The target is a bacterial DUF177 domain-containing protein.

Target sequence: MQVELKDIKGGVLEQEYSCSLTDFPDLNMLAQVDGPKYLDPQVFKLRLQRTGKFVEVDGHLDAVVRLNCGRCLQDFEKTVSESFSVTFVPQVEDEEVDDEVELEADDLGLVVYAEETLDFRDTLQEQLLMAVPIKPLCAKTCQGLCPECGKNLNIEKCSCTKKPFNNKFTALAGIDFKKT

Starting minibinder sequence: NNQERRIEAMTYLLKKVLRALIARWARLSKILKYGKSLSEELRQVLLRGQGNLAAIQEKATIQIEKAQ

Co-folded model of the target and the binder:
């Protein structure tokens, strides 16, 4: 997922990448710890606009992600479709060349050769990571699990009643359970 | 516990993104502050880039706050 600066002819270049989870090590690690699993392919459409050595990237991603609902714990799939913008700047030499005179010399020589290739892997991985909520829900109306029996209340009804059974208290009162 | 490990892993990666964004922000800020030969066109490119980084930082920060 690389573009050489010289290949952005006319100042604008469009690219499309169809990626797999193996292209994104951090996202692959998330899937291994039961985090979001980004399904193949992850599709990116990028528009690169070059101004000198700087490249503005306007992108769009489409992916399907397998998630675990934070409320009912069921697995579900979510389609993510998002736009993003990122700017690539050339690598300049260290701050020790921030003098006005030395900056001019270094910009003309060394920085030009070091900044000829754009690599999108880290940027695309970051955008995919941020496209998924950290606590996903399978639906806004998810009812979750019964705290007593663990039934999925979206699929079943349960007859559980949360009434602590205190034999001494129950025997004495016949009980107003309003505090439970 | 599985849900807690998942949230920890995502939070770690979002913080990694924020650290990378801070480094990019510092670089852009130096170019804007000390770049004496910037054309107006190039200055506008860099200012848009700085705005885009701020938007990404805000999005990542909100997600980390929701993890609490």
């Amino acid at each position: 997922m690389q573009v050489e600066l010289k290949d952005i002819k006319g100042g604008v270049l469009e690219q499309e990448y169809s990626c797999s989870l193996t292209d994104f090590p951090d996202l692959n690690m998330l899937a291994q710890v039961d985090g979001p699993k980004y399904l193949d392919p992850q599709v990116f459409k990028l528009r690169l606009q070059r101004t000198g050595k700087f490249v503005e990237v306007d992108g769009h991603l489409d992916a399907v992600v397998r998630l675990n609902c934070g409320r009912c714990l069921q697995d579900f799939e979510k389609t993510v479709s998002e736009s993003f913008s990122v700017t690539f700047v050339p690598q300049v030499e260290d701050e020790e060349v921030d003098d006005e005179v030395e900056l001019e010399a270094d910009d003309l020589g060394l920085v030009v050769y070091a900044e000829e290739t754009l690599d999108f892997r880290d940027t695309l991985q970051e955008q995919l990571l941020m496209a998924v909520p950290i606590k996903p829900l399978c639906a806004k109306t998810c009812q979750g699990l019964c705290p007593e029996c663990g039934k999925n209340l979206n699929i079943e009804k349960c007859s559980c009643t949360k009434k602590p059974f205190n034999n001494k208290f129950t025997a004495l009162a016949g009980i107003d359970f309003k505090k439970t | 516990n599985n849900q807690e490990r998942r949230i920890e892993a995502m939070t770690y990666l979002l913080k990694k993104v924020l650290r990378a964004l801070i480094a990019r922000w510092a670089r852009l800020s130096k170019i804007l502050k000390y770049g004496k030969s910037l054309s107006e066109e190039l200055r506008q490119v860099l200012l848009r880039g700085q705005g885009n980084l701020a938007a990404i930082q805000e999005k990542a920060t909100i997600q980390i706050e929701k993890a609490q």

All structures and binding effects here are computed estimates, and confirming them would take experiments.

The first candidate carries N2Y+K59N, a change that seems to hurt predicted binding badly. In the starting design, our initial reference, binder Asn2 hydrogen-bonds to target Asp34, while binder Lys59 forms a salt bridge with target Glu82 and rests against Met130. The candidate cannot be placed reliably on the target, so we cannot see what replaces these contacts or tell which mutation is responsible. Neither is kept.

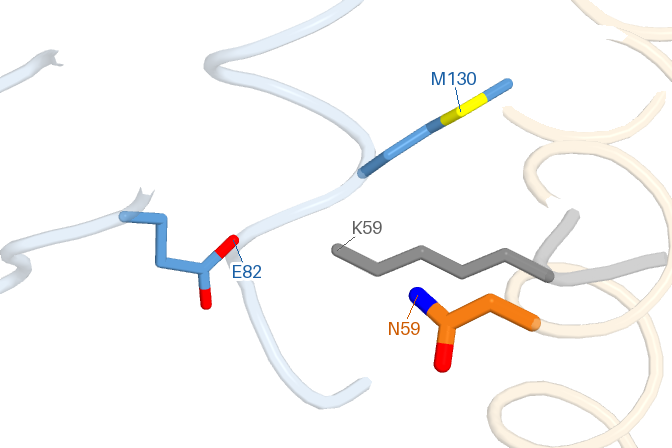
K59N beside target Glu82 and Met130, with the old side chain in gray, the new one in orange and target residues in blue. In every panel, a dashed line is a polar contact in that particular model; some don't hold up in repeat predictions, and the text doesn't count them.

In comparison to the reference, the binder carrying I7L+K30L+Q63V shows a large loss of predicted affinity. Binder Ile7 originally lies against target Ile134 and Lys135, and binder Gln63 hydrogen-bonds to the backbone of that same Ile134. The binder's Lys30 has no lasting partner. A valine side chain cannot make glutamine's hydrogen bond, which may contribute, but there is no trustworthy bound structure to check this against. The reference stands.

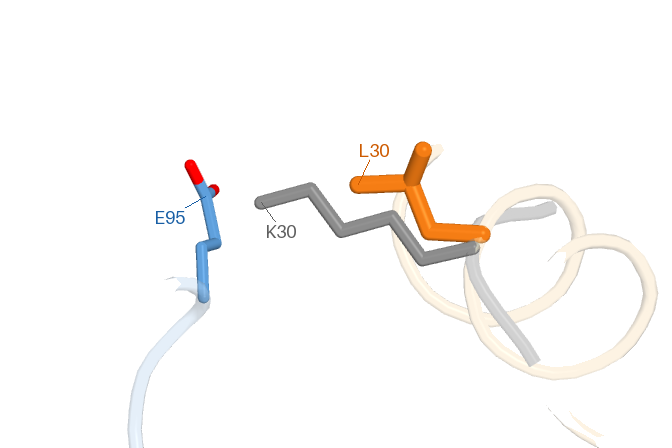
K30L, overlaid on the reference pose, near target Glu95.

Here's what G35F+K59W does to this binder: it sharply lowers predicted affinity. Binder Gly35 sits in a loop and makes no regular contact with the target, while Lys59 is the binder's partner for target Glu82. Phenylalanine may restrict a loop that needs glycine's flexibility, or tryptophan may be too bulky for its site. With no dependable model of the complex, both remain conjectures, and the mutations are dropped.

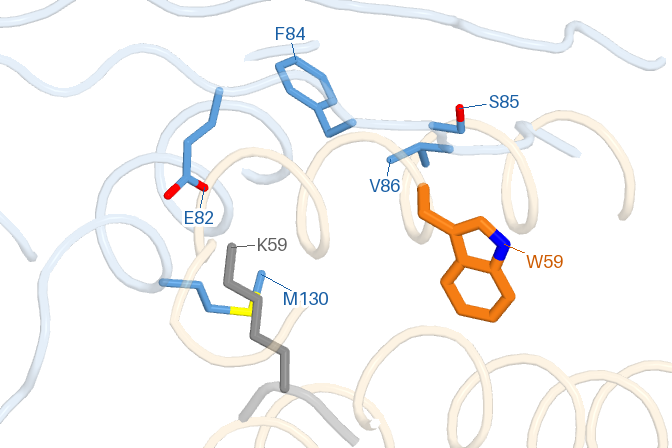
K59W, overlaid on the reference pose, with target Glu82, Phe84, Ser85, Val86 and Met130.

The binder is changed by K16G+L46D+I56V. What follows for predicted binding is severe impairment. In the reference, binder Lys16 pairs with target Asp26, binder Leu46 leans on target Phe54, and binder Ile56 meets target Met130. Glycine removes a charge and tends to destabilize helices, aspartate is a poor partner for an aromatic face, and valine has less reach than isoleucine. Any of these could matter, but the candidate's placement is too uncertain to say. We stay with the starting design.

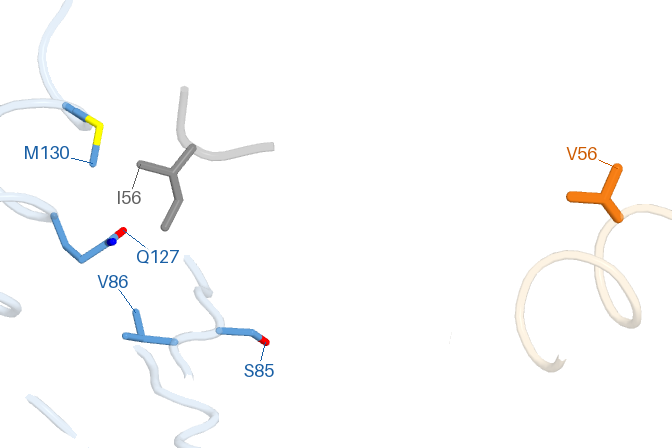
I56V, overlaid on the reference pose, with target Ser85, Val86, Gln127 and Met130.

The predicted affinity conferred by L14Y+R27T far exceeds that of the reference. On the binder's first helix, Leu14 contacts target Leu129. Tyrosine keeps that contact, extends to target Met130 and Ile134, and hydrogen-bonds to the backbone of Val132. Nearby, binder Met10 gains packing with target Leu129 and Val132, as does binder Arg6 with target Asn68. Binder Thr27 only grazes target Val89 and Pro90, where arginine rested against Val89.

Tyrosine is the likelier source of the gain, since its ring suits a hydrophobic patch and its hydroxyl can satisfy exposed backbone, but this pair alone does not establish that. Both mutations enter the new reference.

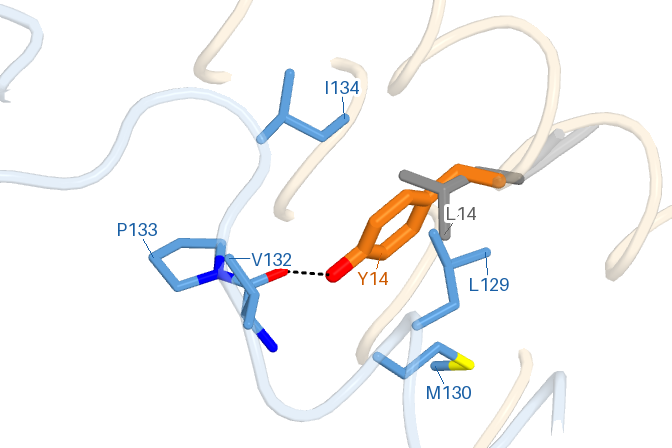
L14Y among target Leu129, Met130, Val132, Pro133 and Ile134.

Here is the call for M10W+L38A: predicted binding is down steeply. Binder Met10 nestles among target Leu30, Pro36, Leu129, Val132 and Ile134, whereas Leu38, in the binder's loop, has no consistent target contact. No convincing bound arrangement emerges for the candidate. A rigid indole plausibly fails to fit where flexible methionine does, although a cost from trimming the loop residue cannot be excluded. Neither mutation goes forward.

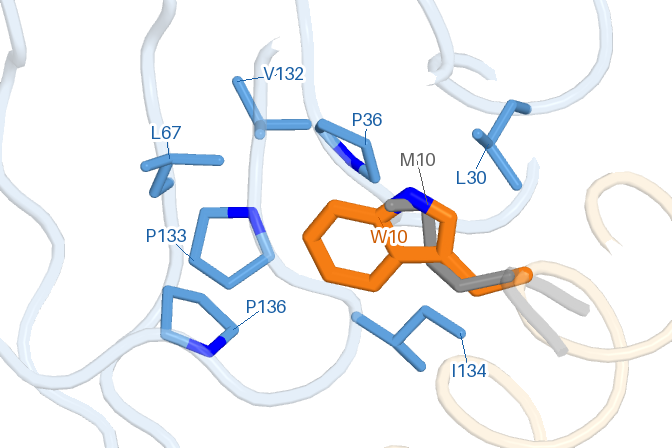
M10W with surrounding target residues, including Leu30, Pro36, Val132 and Ile134.

The N52Q change seems to help, giving a clear gain in predicted binding. On the binder's second helix, Asn52 lies against Ser85 and Val86 of a target strand. Glutamine preserves those contacts and adds hydrogen bonds to both the backbone and the side chain of target Thr87. The amide chemistry is the same, so the extra methylene probably supplies the reach needed to use it. Gln52 joins the reference.

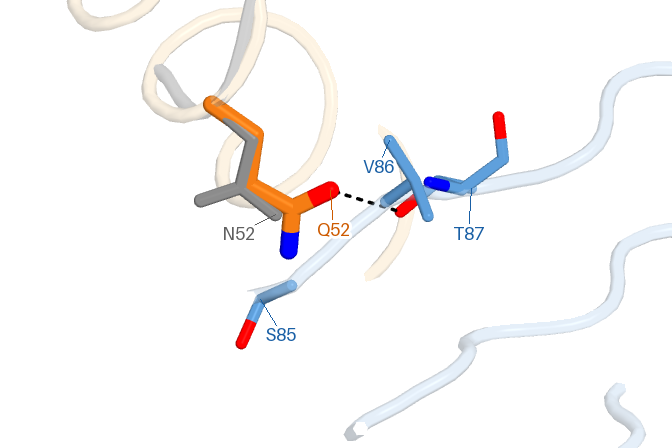
N52Q alongside target Ser85, Val86 and Thr87.

Compared with the reference, the binder carrying K36R+E41T+I56S shows a large loss of computed affinity. In the binder's loop, Arg36 reaches target Asp99, where lysine had no regular partner. However, binder Thr41 keeps little of glutamate's contact with target Thr51, and binder Ser56 nearly loses isoleucine's contact with target Met130. New contacts elsewhere, such as binder Val17 with target Met130, do not rescue the candidate. Shortening these second-helix side chains is a reasonable suspect, though their effects cannot be separated. The set is discarded.

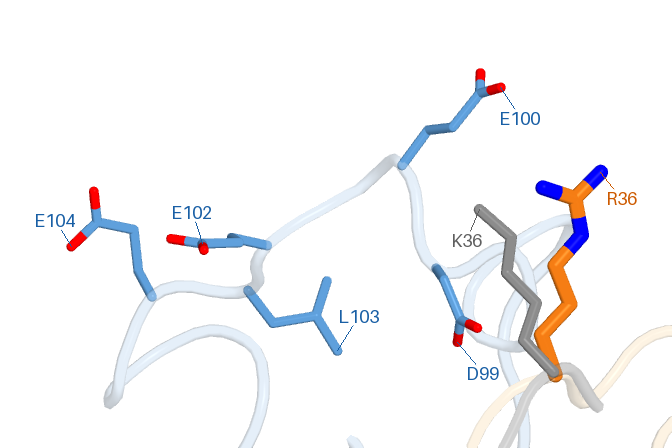
K36R near target Asp99, Glu100, Glu102, Leu103 and Glu104.

Here's what T27R does to this binder: it leaves predicted affinity about the same. Binder Thr27 touches target Val89 in the current reference, and the restored arginine instead hydrogen-bonds to the backbone of target Pro90. The exchange appears even, which supports the idea that L14Y drove the earlier gain. The reference keeps Thr27.

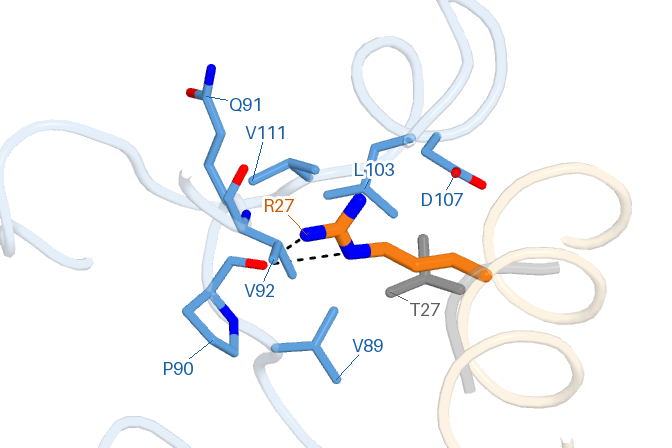
T27R with nearby target residues, including Val89, Pro90, Gln91 and Val92.

The binder is changed by Q52M, and what follows is a major impairment of modelled binding. Like glutamine, binder Met52 lies against target Ser85 and Val86, but the hydrogen bonds to Thr87 disappear and the binder shifts on the target. Because the side chains are similar in length, this single mutation suggests that the site needs the polar amide as well as the reach. Gln52 stays.

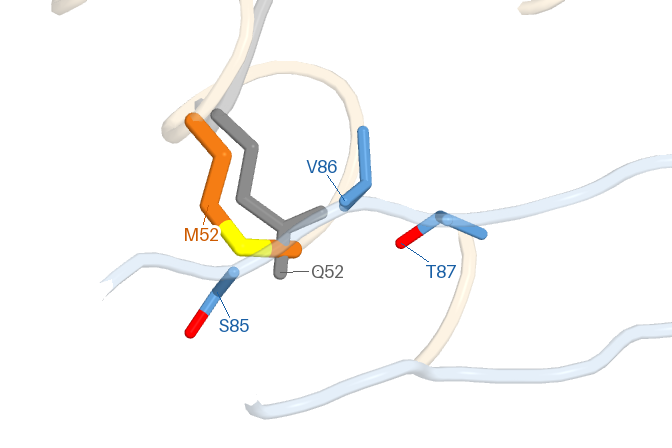
Q52M alongside target Ser85, Val86 and Thr87.

The expected affinity conferred by I31V roughly equals that of the reference. Ile31, on the binder's first helix, contacts target Phe54, and the smaller valine scarcely reaches it. That particular contact apparently contributes little. With no gain to carry forward, isoleucine is retained.

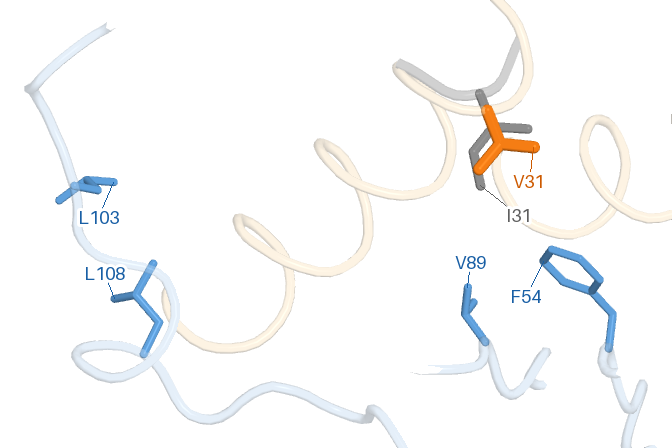
I31V with target Phe54, Val89, Leu103 and Leu108.

Here is the call for L13N: predicted binding is essentially flat. Binder Leu13 touches target Asp26, Met29, Leu30 and Leu129, whereas asparagine keeps only the contact with Leu129. The contacts would suggest a loss and do not explain this result. A residue can look well packed and still be replaceable. The reference is unchanged.

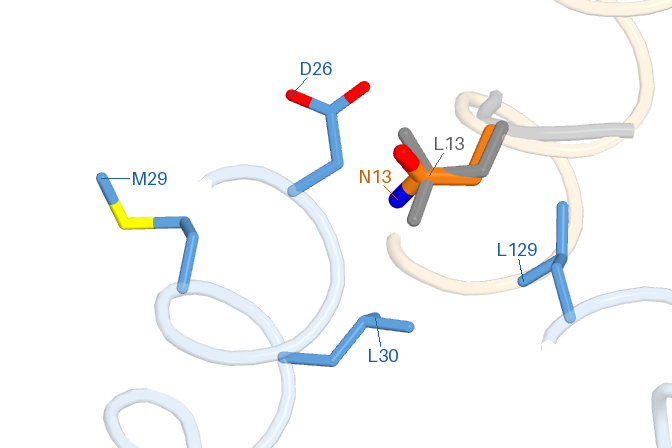
L13N facing target Asp26, Met29, Leu30 and Leu129.

The K30Y change seems to do next to nothing for predicted binding. Binder Lys30 has no persistent target contact, and tyrosine finds one with Val92 in a target loop. Perhaps this peripheral contact buries too little surface to matter. The mutation is not adopted.

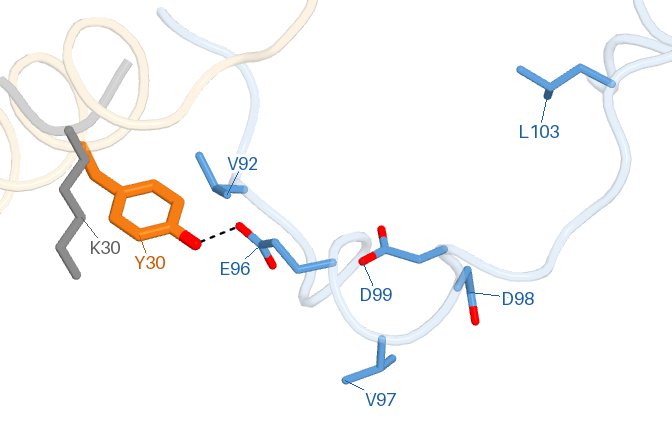
K30Y near target residues including Val92, Glu96, Val97 and Asp98.

In comparison to the reference, the binder carrying T27R+L42E+I56Q shows a gain in predicted affinity. Binder Gln56 preserves isoleucine's packing with target Met130 and adds hydrogen bonds to target Gln127 and the backbone of Ser85. Binder Glu42 lies against target Phe54, as leucine did, while binder Arg27 trades threonine's contact with target Val89 for glancing ones with Pro90, Gln91 and Val92. Elsewhere, binder Ile31 moves from target Phe54 to Val89, and binder Leu38 comes to rest on Phe54.

Gln56 offers the most persuasive explanation, as its methylenes can pack while its amide links a target strand and helix. It is not tested alone, however, so the credit belongs to the set. All three mutations enter the reference.

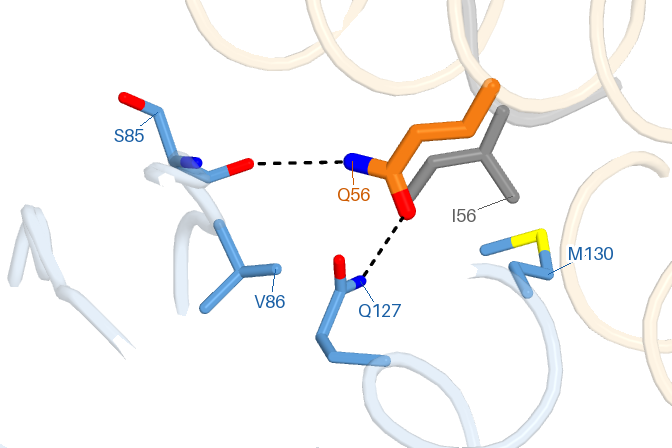
I56Q with target Ser85, Val86, Gln127 and Met130.

Here's what R27K does to this binder: it keeps computed affinity roughly unchanged. Binder Arg27 only skims target Pro90, Gln91 and Val92, and lysine is similarly tentative with Val89 and Gln91. Together with the earlier threonine comparison, this suggests a tolerant position at the rim of the interface. Arg27 remains.

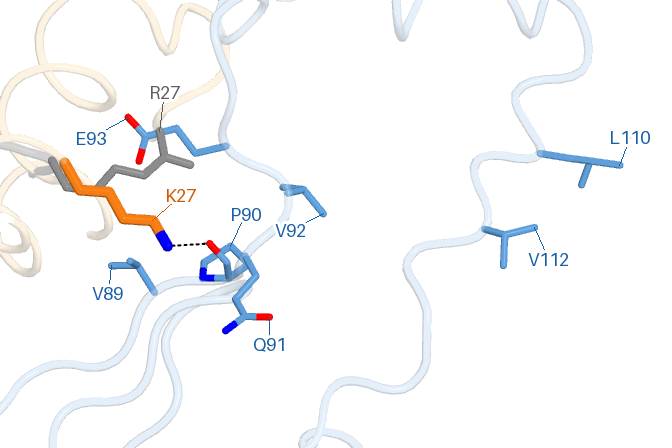
R27K beside target residues including Val89, Pro90, Gln91 and Val92.

The binder is changed by Y14F+K59S. What follows for predicted binding is little or no net effect. Binder Phe14 retains the ring's contacts with target Leu129, Met130 and Ile134 but lacks tyrosine's hydrogen bonds to the backbone of Met130 and Val132. Binder Ser59 gives up lysine's salt bridge to target Glu82 and its hydrogen bond to the Met130 backbone, while binder Gln3 gains packing with target Gly70.

Unless the mutations offset each other, the ring matters more than the hydroxyl at position 14, and the salt bridge is dispensable. Loss of that bridge is therefore a doubtful explanation for the earlier candidates containing K59N and K59W. The reference keeps Tyr14 and Lys59.

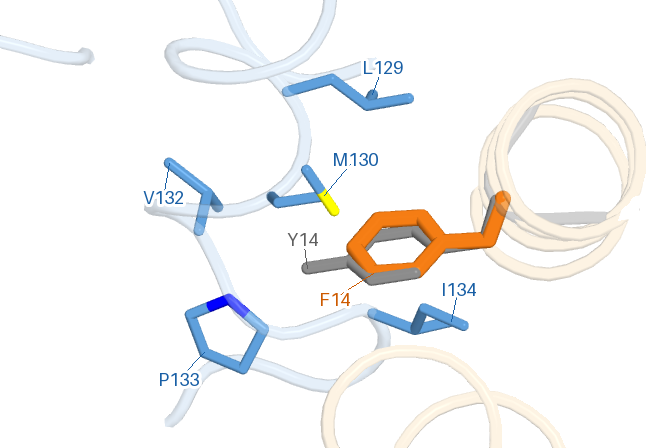
Y14F among target Leu129, Met130, Val132, Pro133 and Ile134.

The modelled affinity conferred by A9G+L13D is about equal to that of the reference. Binder Ala9 brushes target Leu30 and Val33, and glycine keeps only a faint contact with Leu30. Binder Asp13 still meets target Leu30 and Leu129 but loses leucine's contact with Asp26. As with asparagine, position 13 appears not to need a hydrophobic side chain. Neither mutation is taken up.

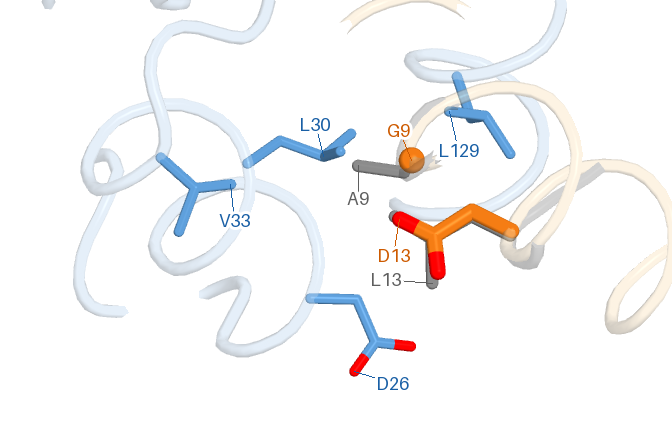
A9G+L13D with target Asp26, Leu30, Val33 and Leu129.

Here is the call for I7F+E42G+L46W: predicted binding is far down. Binder Phe7 adds target Ile134 to isoleucine's contact with Lys135. On the binder's second helix, though, Gly42 hardly reaches target Phe54 and Trp46 has no stable target contact, where both former residues lay against that ring. Binder Ile31 returns to Phe54 without rescuing the candidate. Poorer packing around the ring, or a helix loosened by glycine, could account for the loss, but no mutation is isolated. The set is rejected.

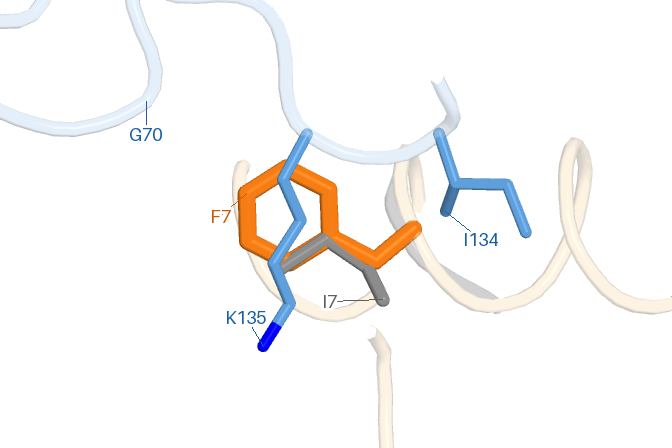
I7F near target Gly70, Ile134 and Lys135.

The best design overall is thus the starting binder with L14Y+L42E+N52Q+I56Q, position 27 having returned to arginine. It is predicted to bind far better than the start, and its interface is modelled with confidence.

Final sequence: NNQERRIEAMTYLYKKVLRALIARWARLSKILKYGKSLSEEERQVLLRGQGQLAAQQEKATIQIEKAQ

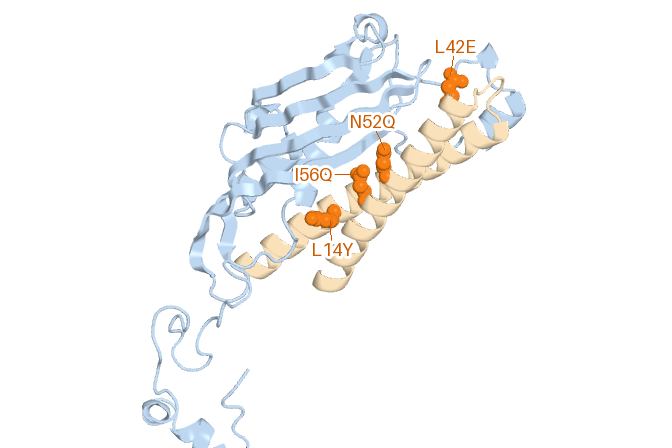
The whole final complex, with the target in pale blue, the binder in pale orange and side chains that differ from the start as orange spheres.

For this target, the predictions favor hydrophobic packing from the binder's first helix combined with long polar side chains on its second. Binder position 14 is best served by an aromatic ring against target Leu129, Met130 and Ile134, with a flexible methionine beside it at position 10. The cleanest evidence is for glutamine at binder position 52, which hydrogen-bonds to target Thr87 and outperforms both asparagine and methionine. Glutamine also appears to suit binder position 56, between target Ser85, Gln127 and Met130, and leucine to suit position 46, against target Phe54. Salt bridges from binder Arg24 to target Glu126 and from binder Arg48 to target Glu56 are present in both the starting and final designs, but their value is untested.

The predictions disfavor removing the amide at binder position 52. Less certainly, because these mutations come in combinations, they argue against tryptophan at 10, short side chains at 56, and aspartate or tryptophan at 46. Binder positions 13, 27, 30 and 31 accept the single substitutions tried with little predicted effect, so the priority is to cover the target's hydrophobic patch and bring amides within reach of its neighboring strand.